# Two Contact Helices on an HPt Domain

The target is an HPt domain-containing protein from unclassified Picosynechococcus, and the sequence shown may be only one domain of it.

Target: MFDDSRLAAEISLDDLMEIVSDDVEVLKDVLKSFLEDAPKLLQEMQNGLLSQDLETIERNAHTLKSNSRLFRAKIFAEQCQALEDNARQSNWSSVTVQVPKLCQNFQVIARVLTAKLEQL

Starting binder: QRRRISAASKAELLKFLRSILRRKLRRIFAEEFEEDAGPDKKGPDEFSDDEVEDLADYYMSEALRFLMSVLERRLAA

In silico complex, binder last:
């Protein structure tokens, strides 16, 4: 959504491959697990908007930020950080805008990771 | 090599794997943090080695938990 090319261009599996000691099957399982887990975190954030649950939004943004760094998704992780900070500060005007934007930007991340997974 | 079956042996293997993953993550997150320093943030020269390791530990705790959950699932299969 916002500058999809920049979000996509930084994605790399190099750090993760080093972490898993070049075990491609473990790498595949990490990618599959992230692609399964991250949408759940995002759905819980969307539910948090409806229920005014800033704690869930803050916690899930923090988790998604940390996990996204495994794939060098720095721009996406910075967006997660900003959402985490605004949720912690009860900045509803920002949070209500940021959660949908993060969901949209995650679709770019997911497409790139899915393509990389298929190439393994 | 045979998969370990007992819960105690599995727990000891997971503890060992966790220590290995923690060390690898500490290096990688420390390096990424240093590269991400912006104009208004501390540069790499402004952090001591201990501060870099502490910040990496803070950022990596969720990533470590995530990776351990993947490994635990693989050992159960």
């Amino acid at each position: 959504m916002f500058d999809d090319s920049r979000l996509a261009a930084e994605i790399s599996l190099d750090d993760l491959m080093e972490i898993v000691s070049d075990d491609v099957e473990v790498l595949k399982d990490v990618l599959k697990s992230f692609l399964e887990d991250a949408p759940k975190l995002l759905q819980e954030m969307q539910n948090g908007l409806l229920s005014q649950d800033l704690e869930t939004i803050e916690r899930n943004a923090h988790t998604l930020k940390s996990n996204s760094r495994l794939f060098r998704a720095k721009i996406f992780a910075e967006q997660c950080q900003a959402l985490e900070d605004n949720a912690r500060q009860s900045n509803w005007s920002s949070v209500t805008v940021q959660v949908p934007k993060l969901c949209q930007n995650f679709q770019v991340i997911a497409r790139v990771l899915t393509a990389k997974l298929e190439q393994l | 090599q045979r998969r370990r079956i007992s819960a105690a042996s599995k727990a000891e293997l997971l503890k060992f794997l966790r220590s290995i993953l923690r060390r690898k993550l500490r290096r990688i997150f420390a390096e990424e943090f240093e590269e991400d320093a912006g104009p208004d943030k501390k540069g790499p020269d402004e952090f001591s080695d201990d501060e870099v390791e502490d910040l990496a530990d803070y950022y990596m705790s969720e990533a470590l938990r995530f990776l351990m959950s993947v490994l635990e699932r693989r050992l159960a299969a």

No laboratory measurement lies behind what follows: the structures are computed, and so is every judgment of how well a design binds.

## Helix 2 beside H62, S66 and V26

The first candidate alters the starting design, which serves as the first reference, at three positions on the binder's helix 2: E62P + S69A + L71Y. The binder's E62 lies against the target's H62, T63 and S66 and hydrogen-bonds to T63. Its S69 has no steady contact with the target, and its L71 only grazes the target's V26. The candidate is predicted to bind far more tightly than the starting design, so all three replacements are carried forward into a new reference. P62 gives up the hydrogen bond but still covers the target's H62, T63 and S66, while A69 remains without a contact. Y71 now rests firmly on V26, probably because its aromatic ring offers more nonpolar surface than leucine does. Nearby, the binder's K24 gains a hydrogen bond to the backbone of the target's I19, and its D36 loses salt bridges to R69 and K74. The three replacements arrive together, so the gain cannot be assigned to any one of them.

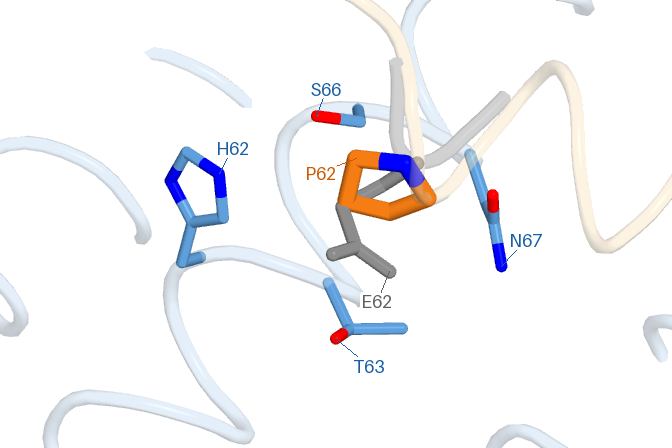
Close-up of E62P near the target's H62, T63, S66 and N67, with the old side chain in gray, the new one in orange and the target's residues in blue. These views use one predicted model apiece and draw its polar contacts as dashes; the text follows the consensus of the predictions, so the two can differ.

## The edges of the interface and the F66 pocket

The next candidate carries L21V + K24N + Y71L + R74A. On the binder's helix 1, L21 grazes the target's I19, while K24 lies on I19 and hydrogen-bonds to S21 and to the backbone of E18 and I19. On helix 2, Y71 covers the target's V26, and R74 touches E25 and V26 and forms a salt bridge with D29. The calculation strongly disfavors this candidate, and the reference stands. The model does not settle on a convincing bound arrangement, so there are no new contacts to read. A likely contributor is R74A, since alanine has no charge to offer D29, but the four replacements are not separated.

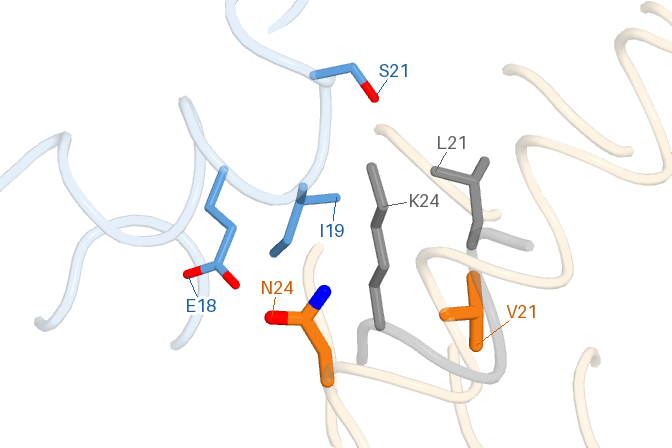
Close-up of K24N and L21V near the target's E18, I19 and S21, with the variant laid onto the earlier design's pose.

I28E + F66T + V70I comes next. The binder's I28, on helix 1, sits against the target's D15, E18 and I19. On helix 2, F66 fills a pocket lined by the target's V30, S33, F34, N67 and L70, and V70 rests on D29 and V30. The candidate is a much poorer predicted binder than the reference, which is kept. Again no trustworthy pose emerges. One plausible reason is that I28E brings a negative charge toward two acidic target residues, D15 and E18, although F66T also swaps an aromatic ring for a small polar group.

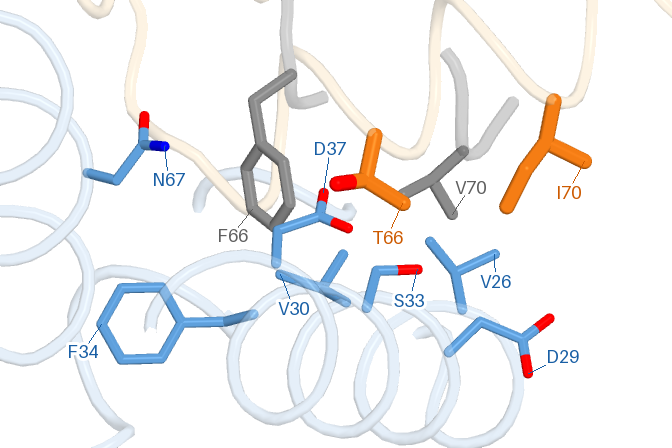
Close-up of F66T and V70I near target residues including V30, S33, F34 and N67, with the variant laid onto the earlier design's pose.

The same pocket is tested with a milder change in K24N + E34K + F66L. K24 and F66 have the contacts already described, and the binder's E34, on helix 1, has no steady contact with the target. This candidate is far less likely to bind than the reference, by the model, and none of its replacements is kept. The predicted pose is too uncertain to show what N24, K34 or L66 would touch. Leucine is nonpolar like phenylalanine but smaller and not aromatic, so it may fill the pocket less well. K24N also removes a positive charge, and the two effects cannot be told apart here.

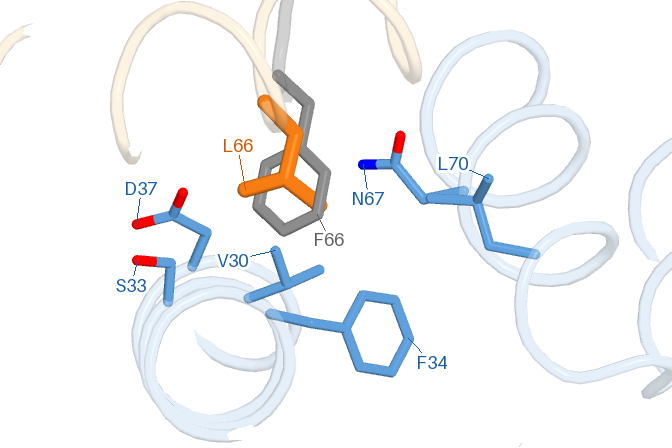
Close-up of F66L near the target's V30, S33, F34, D37, N67 and L70.

Another candidate combines L25N + E32K + Y59F + F66Y. On the binder's helix 1, L25 lies on the target's I19, and E32 touches R69 and forms a salt bridge with it. On helix 2, Y59 grazes the target's S66, while F66 occupies its pocket. The candidate is predicted to bind far more weakly, and the reference is unchanged. No reliable contacts can be assigned to the new side chains. E32K probably hurts, because it sets a positive charge toward the target's positive R69. Whether tyrosine alone would be tolerated at position 66 remains open.

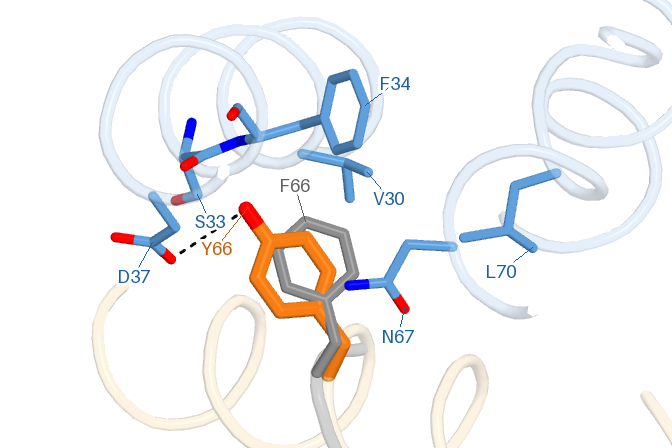
Close-up of F66Y near the target's V30, S33, F34, D37, N67 and L70.

## F29 on helix 1 and the arginines of helix 2

F29L is a single replacement on helix 1. The binder's F29 lies across the target's I19, R69 and L70. The outcome is a large predicted loss of affinity, and phenylalanine stays in the reference. L29 has no steady contact with the target. The binder's K24 also changes partners, giving up its hydrogen bonds to S21 and to the backbone of E18 and I19 in favor of a salt bridge with the target's D15. Because nothing else is altered, the result belongs to this replacement. The likely reason is size: leucine lacks the broad aromatic surface that covers the target here.

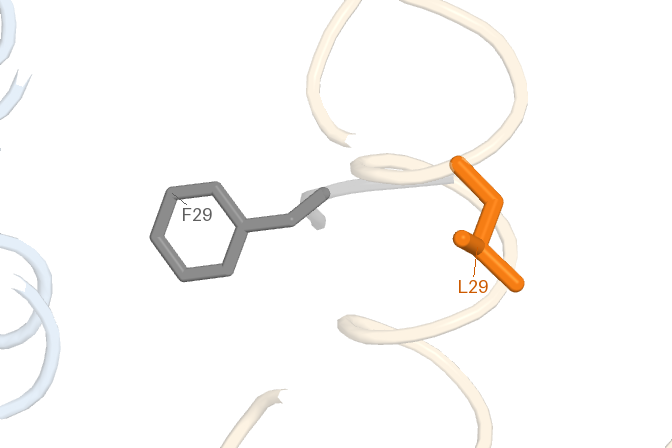
Close-up of F29L, with the old binder laid onto the new pose and no target residue close enough to be drawn.

The following candidate is L25I + R73E + R74K. The binder's L25 lies on the target's I19. On helix 2, R73 hydrogen-bonds to the target's S33, and R74 lies against E25 and V26 while pairing with D29. By the model, this candidate is far less likely to bind than the reference, which does not change. The bound arrangement is again unclear. Two of the replacements are conservative, since isoleucine remains nonpolar and lysine remains positive. R73E, which reverses a charge, is the most drastic and perhaps the most costly, but no candidate isolates it.

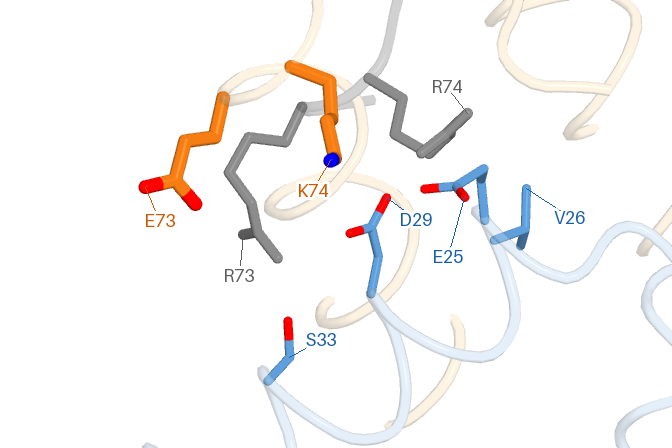
Close-up of R74K and R73E near the target's E25, V26, D29 and S33.

## Helix 1 between D15 and R69

E32Q changes one residue in the middle of helix 1. The binder's E32 touches the target's R69 and forms a salt bridge with it. The calculation favors the candidate over the reference, by a plain margin rather than a large one, and Q32 is carried forward. The salt bridge is gone, but Q32 still lies against R69, and it now hydrogen-bonds to the backbone of R69 and to the target's D15. The binder's D36 also regains salt bridges with the target's R69 and K74. Glutamine probably suits this spot because, being neutral, it can approach the acidic D15 without the repulsion glutamate would meet.

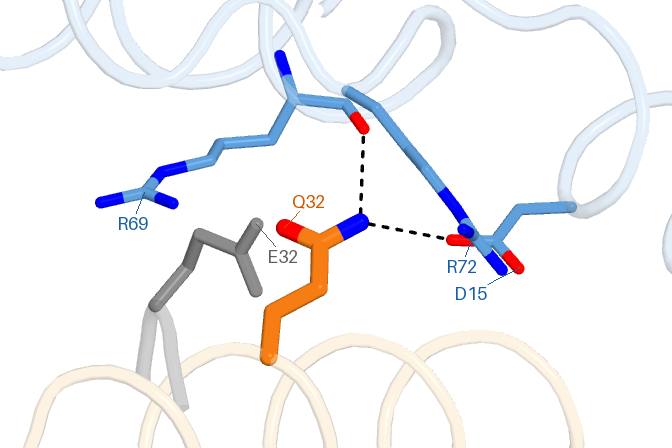
Close-up of E32Q near the target's D15, R69 and R72, with the old binder laid onto the new pose.

I28S is also tried by itself. In the reference, the binder's I28 sits against the target's D15, E18 and I19. The serine candidate is a far poorer predicted binder, so isoleucine is retained. S28 makes no steady contact, and the binder shifts on the target. The binder's K24 loses its contact with I19 and its hydrogen bonds to S21 and to the backbone of E18. Serine is small and polar, so it probably leaves I19 without the nonpolar cover that isoleucine provides.

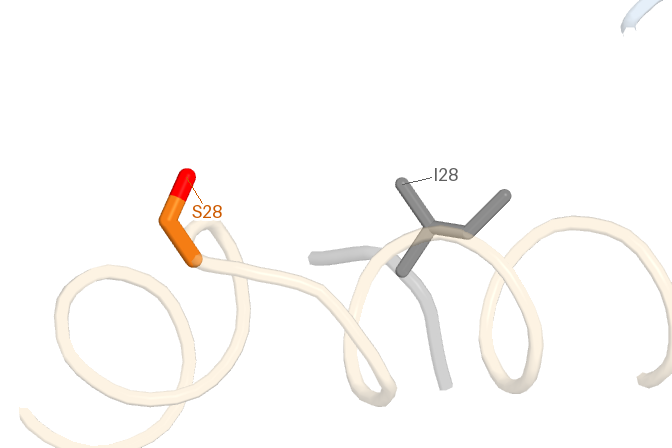
Close-up of I28S, with the old binder laid onto the new pose and no target residue close enough to be drawn.

The serine returns in R3S + I28S + Y59E. The binder's R3, in a loop, has no steady contact. Its Y59, on helix 2, lies against the target's K65 and R69, hydrogen-bonds to R69, and makes a backbone hydrogen bond to S66. The combination is predicted to bind much more weakly than the reference, which remains in place. S3 and S28 have no steady contacts. E59, however, keeps the backbone hydrogen bond and forms salt bridges with the target's K65 and R69, as its negative charge would suggest. I28S is damaging by itself in the model, so it probably weighs heavily here, and the effect of Y59E stays hidden.

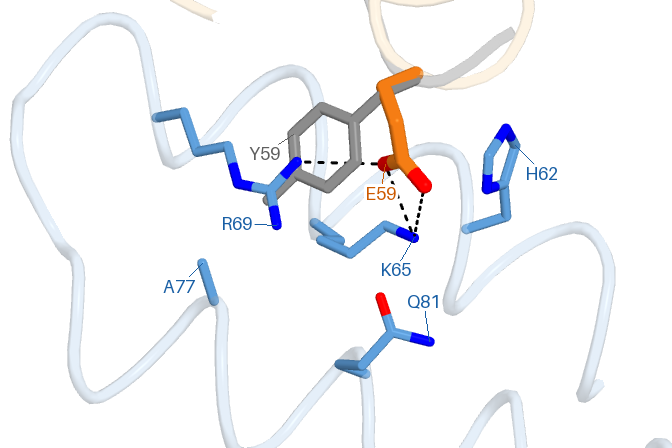
Close-up of Y59E near target residues including H62, K65 and R69.

K24Y + Y59T + A63S alters both helices. The roles of K24 and Y59 are as before. The binder's A63 makes backbone hydrogen bonds to the target's S66 and N67 and rests on S66 and L70. The calculation disfavors the candidate by a wide margin, and the reference survives. Y24 still covers the target's I19 but has none of lysine's hydrogen bonds, while T59 has no steady contact at all. S63 gains a hydrogen bond to S66 but loses the one to N67. A reasonable inference is that threonine is too small to replace tyrosine's contacts with K65 and R69, though the trial does not separate that loss from the one at position 24.

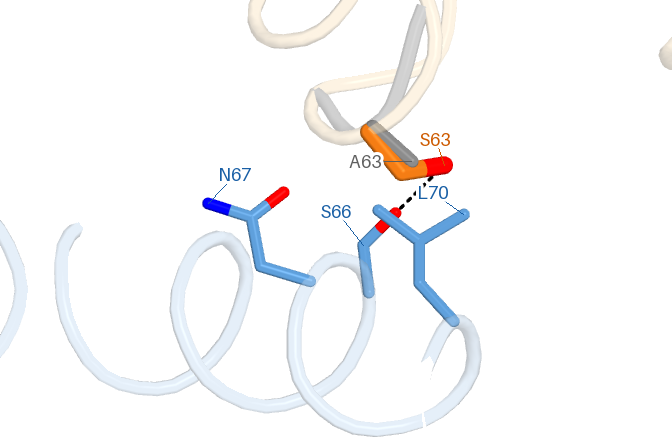
Close-up of A63S near the target's S66, N67 and L70.

## Helix 2 along D29 and V30, and a distant loop

I28Y + V70T + R74M changes three residues that touch the target. I28 covers the target's D15, E18 and I19, V70 rests on D29 and V30, and R74 lies against E25 and V26 while pairing with D29. The candidate is predicted to bind far less tightly, and all three original residues stay. No dependable pose shows where the new side chains would go. Methionine carries no charge, so R74M probably costs the attraction to the target's acidic D29. The other two replacements may contribute as well.

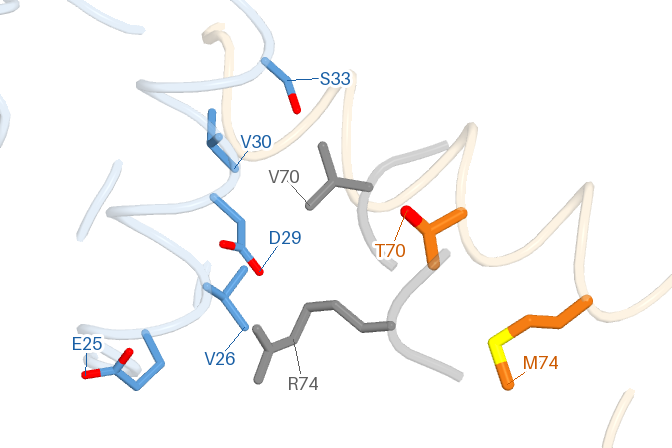
Close-up of R74M and V70T near the target's E25, V26, D29, V30 and S33, with the variant laid onto the earlier design's pose.

P39D lies in a binder loop, where P39 has no steady contact with the target. The model sees essentially no difference in binding, and the reference keeps its proline. D39 has no steady contact either, which fits a position away from the interface.

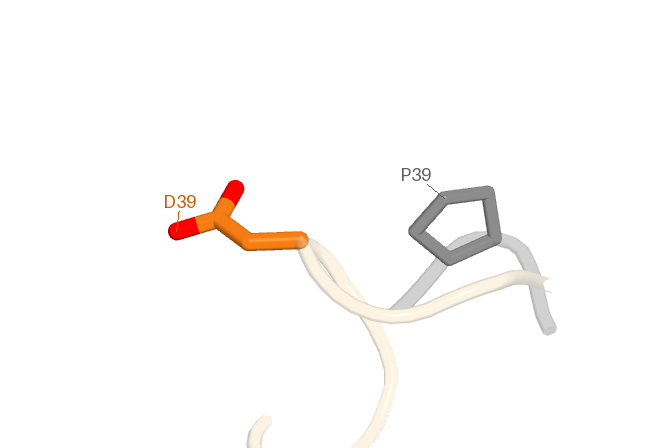
Close-up of P39D, with the old binder laid onto the new pose and no target residue close enough to be drawn.

A broader candidate joins K24N + I28S + Y59E + F66L. In the reference, these four binder residues hold, in turn, the region around I19, the D15-to-I19 surface, the K65 and R69 side chains, and the pocket that reaches F34 and L70. The candidate is a far poorer predicted binder, and none of the four is adopted. N24 keeps only its contact with the target's I19, S28 grazes R69, and E59 grazes S66. L66 still touches V30 and S33 but no longer reaches F34, N67 or L70, as might be expected of a smaller side chain. I28S is enough for a large predicted loss by itself, so the shares of the others are unknown.

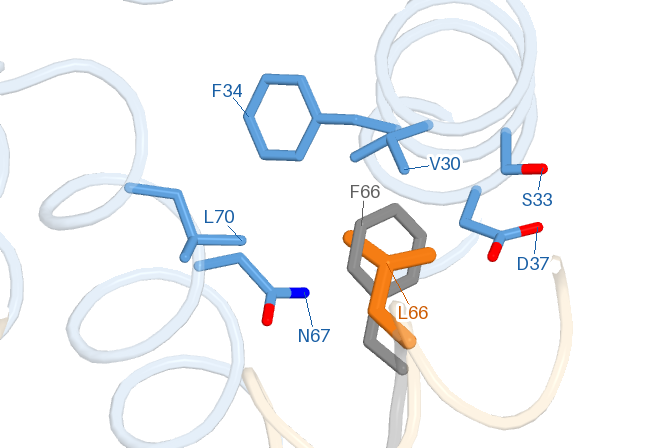
Close-up of F66L near the target's V30, S33, F34, D37, N67 and L70.

## Around S66 once more

P62L tests position 62 alone. The binder's P62 lies against the target's T63 and S66. The replacement brings a large predicted drop in binding, and proline stays in the reference. With no convincing pose for L62, the contacts do not explain the drop. Leucine is nonpolar too, so loss of nonpolar character is not an obvious answer.

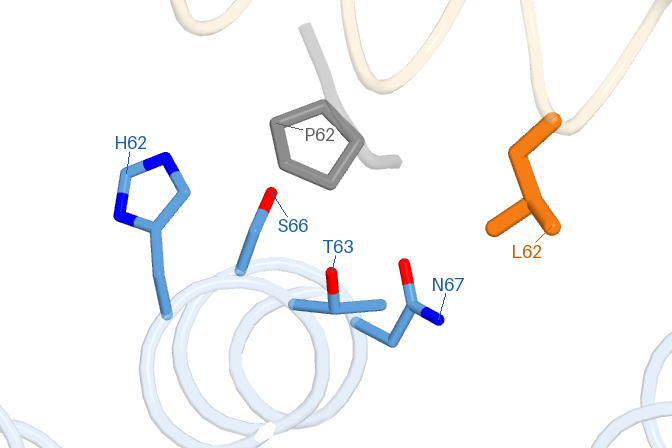
Close-up of P62L near the target's H62, T63, S66 and N67, with the variant laid onto the earlier design's pose.

L21F + F29H + A63V + V70I spans both helices. The binder's L21 grazes the target's I19, F29 lies on R69 and L70, A63 sits by S66 and L70 with its backbone hydrogen bonds to S66 and N67, and V70 covers D29 and V30. This candidate is much less likely to bind, by the model, and the reference is untouched. No clear bound arrangement is found. F29H probably matters, because histidine is more polar than phenylalanine and F29L is already costly alone. The other three replacements cannot be judged separately.

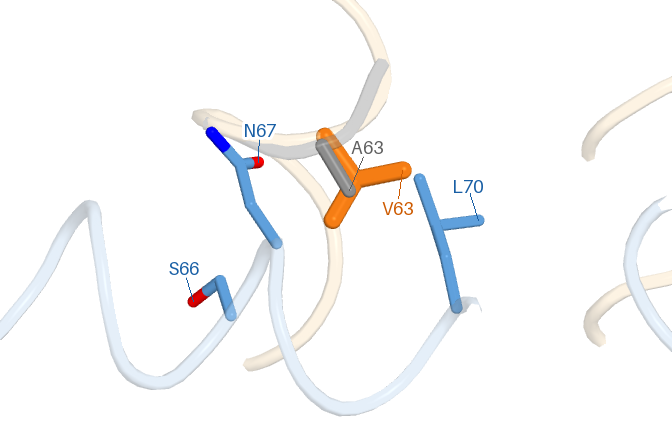
Close-up of A63V near the target's S66, N67 and L70.

R23A removes a charged side chain from helix 1, but the binder's R23 has no steady contact with the target. Predicted binding is about the same as for the reference, so arginine is kept. A23 makes no steady contact either. The binder's F29 loses its contact with the target's L70, yet this small rearrangement comes with no clear change in the outcome.

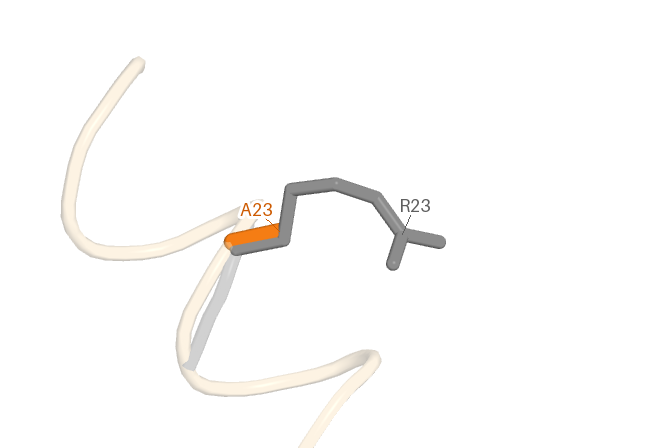
Close-up of R23A, with no target residue close enough to be drawn.

S48T + Y59E + M60A + S61Q reaches from a loop into helix 2. The binder's S48 and S61 have no steady contacts, and M60 grazes the target's S66. Y59 touches K65 and R69, hydrogen-bonds to R69, and makes its backbone hydrogen bond to S66. The candidate is plainly a better predicted binder than the reference, so all four replacements are carried forward. E59 forms a salt bridge with the target's K65 and keeps the backbone hydrogen bond, while A60 and Q61 graze S66 and T48 touches nothing steadily. On helix 1, L21 now rests on the target's I19, and F29 trades L70 for S66. The negative charge of E59 opposite K65 is a likely benefit, but the four replacements come as a group and none can claim the gain.

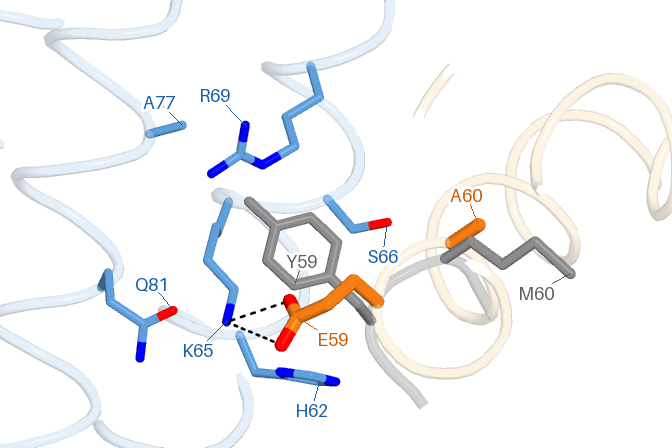
Close-up of Y59E and M60A near target residues including H62, K65, S66 and R69.

## Helix 1 away from the contact face

I20T swaps a nonpolar residue for a smaller, polar one on helix 1. The binder's I20 has no steady contact with the target. The prediction is practically level with the reference, and isoleucine is retained. T20 has no steady contact either, so there is little at the interface for this replacement to alter.

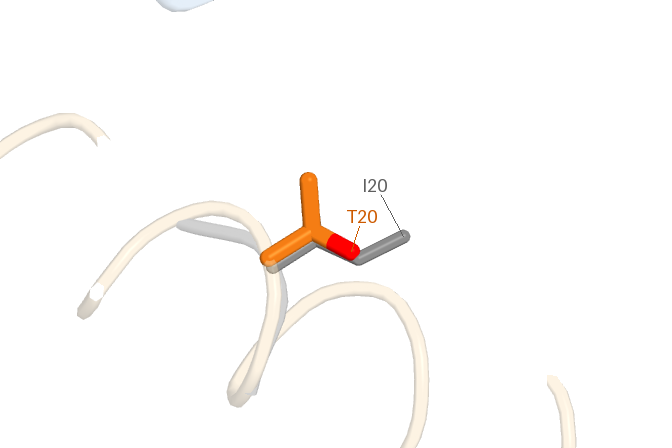
Close-up of I20T, with no target residue close enough to be drawn.

The best design overall is therefore the one that carries E62P + S69A + L71Y, then E32Q, then S48T + Y59E + M60A + S61Q. It is predicted to bind far more tightly than the starting design.

Final binder: QRRRISAASKAELLKFLRSILRRKLRRIFAEQFEEDAGPDKKGPDEFTDDEVEDLADYEAQPALRFLMAVYERRLAA

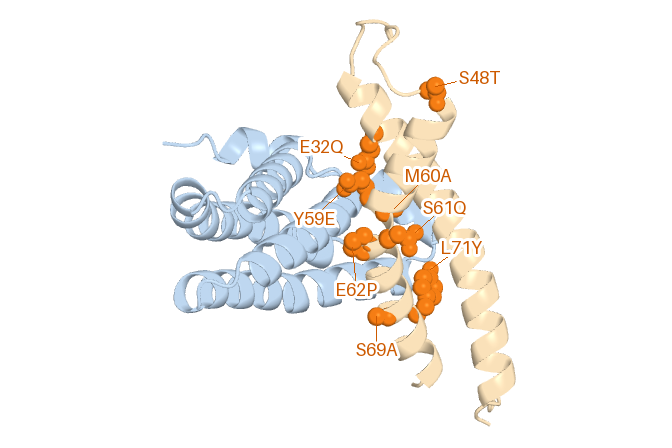
The whole final complex, with the target in pale blue, the binder in pale orange and the side chains that differ from the start shown as orange spheres.

## What this target wants from a binder

The predictions favor two helices that each combine nonpolar contacts with well-placed charges. On helix 1, the firmest evidence concerns I28 and F29. Serine at 28 and leucine at 29 are each very costly alone, so the area around the target's I19 and R69 appears to want a sizeable nonpolar residue at 28 and an aromatic one at 29. Position 32 favors neutral, polar glutamine, which reaches both D15 and R69. K24 is best left as lysine, since every candidate that alters it is predicted to do much worse, though always alongside other replacements.

On helix 2, proline at 62 is supported by the large predicted loss with leucine, although the contacts do not say why. F66 fills the pocket between V30 and L70, and threonine, leucine and tyrosine there all appear only in candidates with large predicted losses, never alone. The same caution applies to V70, R73 and R74, where the safest course is to keep a nonpolar residue over V30 and positive charges near S33 and D29. Tyrosine at 71, over V26, and glutamate at 59, opposite K65, both belong to favored groups, so their individual value is likely but unproven.

The predictions advise against negative charge facing D15 and E18, positive charge facing R69, and small or polar side chains where I28 and F29 make contact. Positions without steady contacts, such as 20, 23 and 39, offer little to gain from the replacements tried.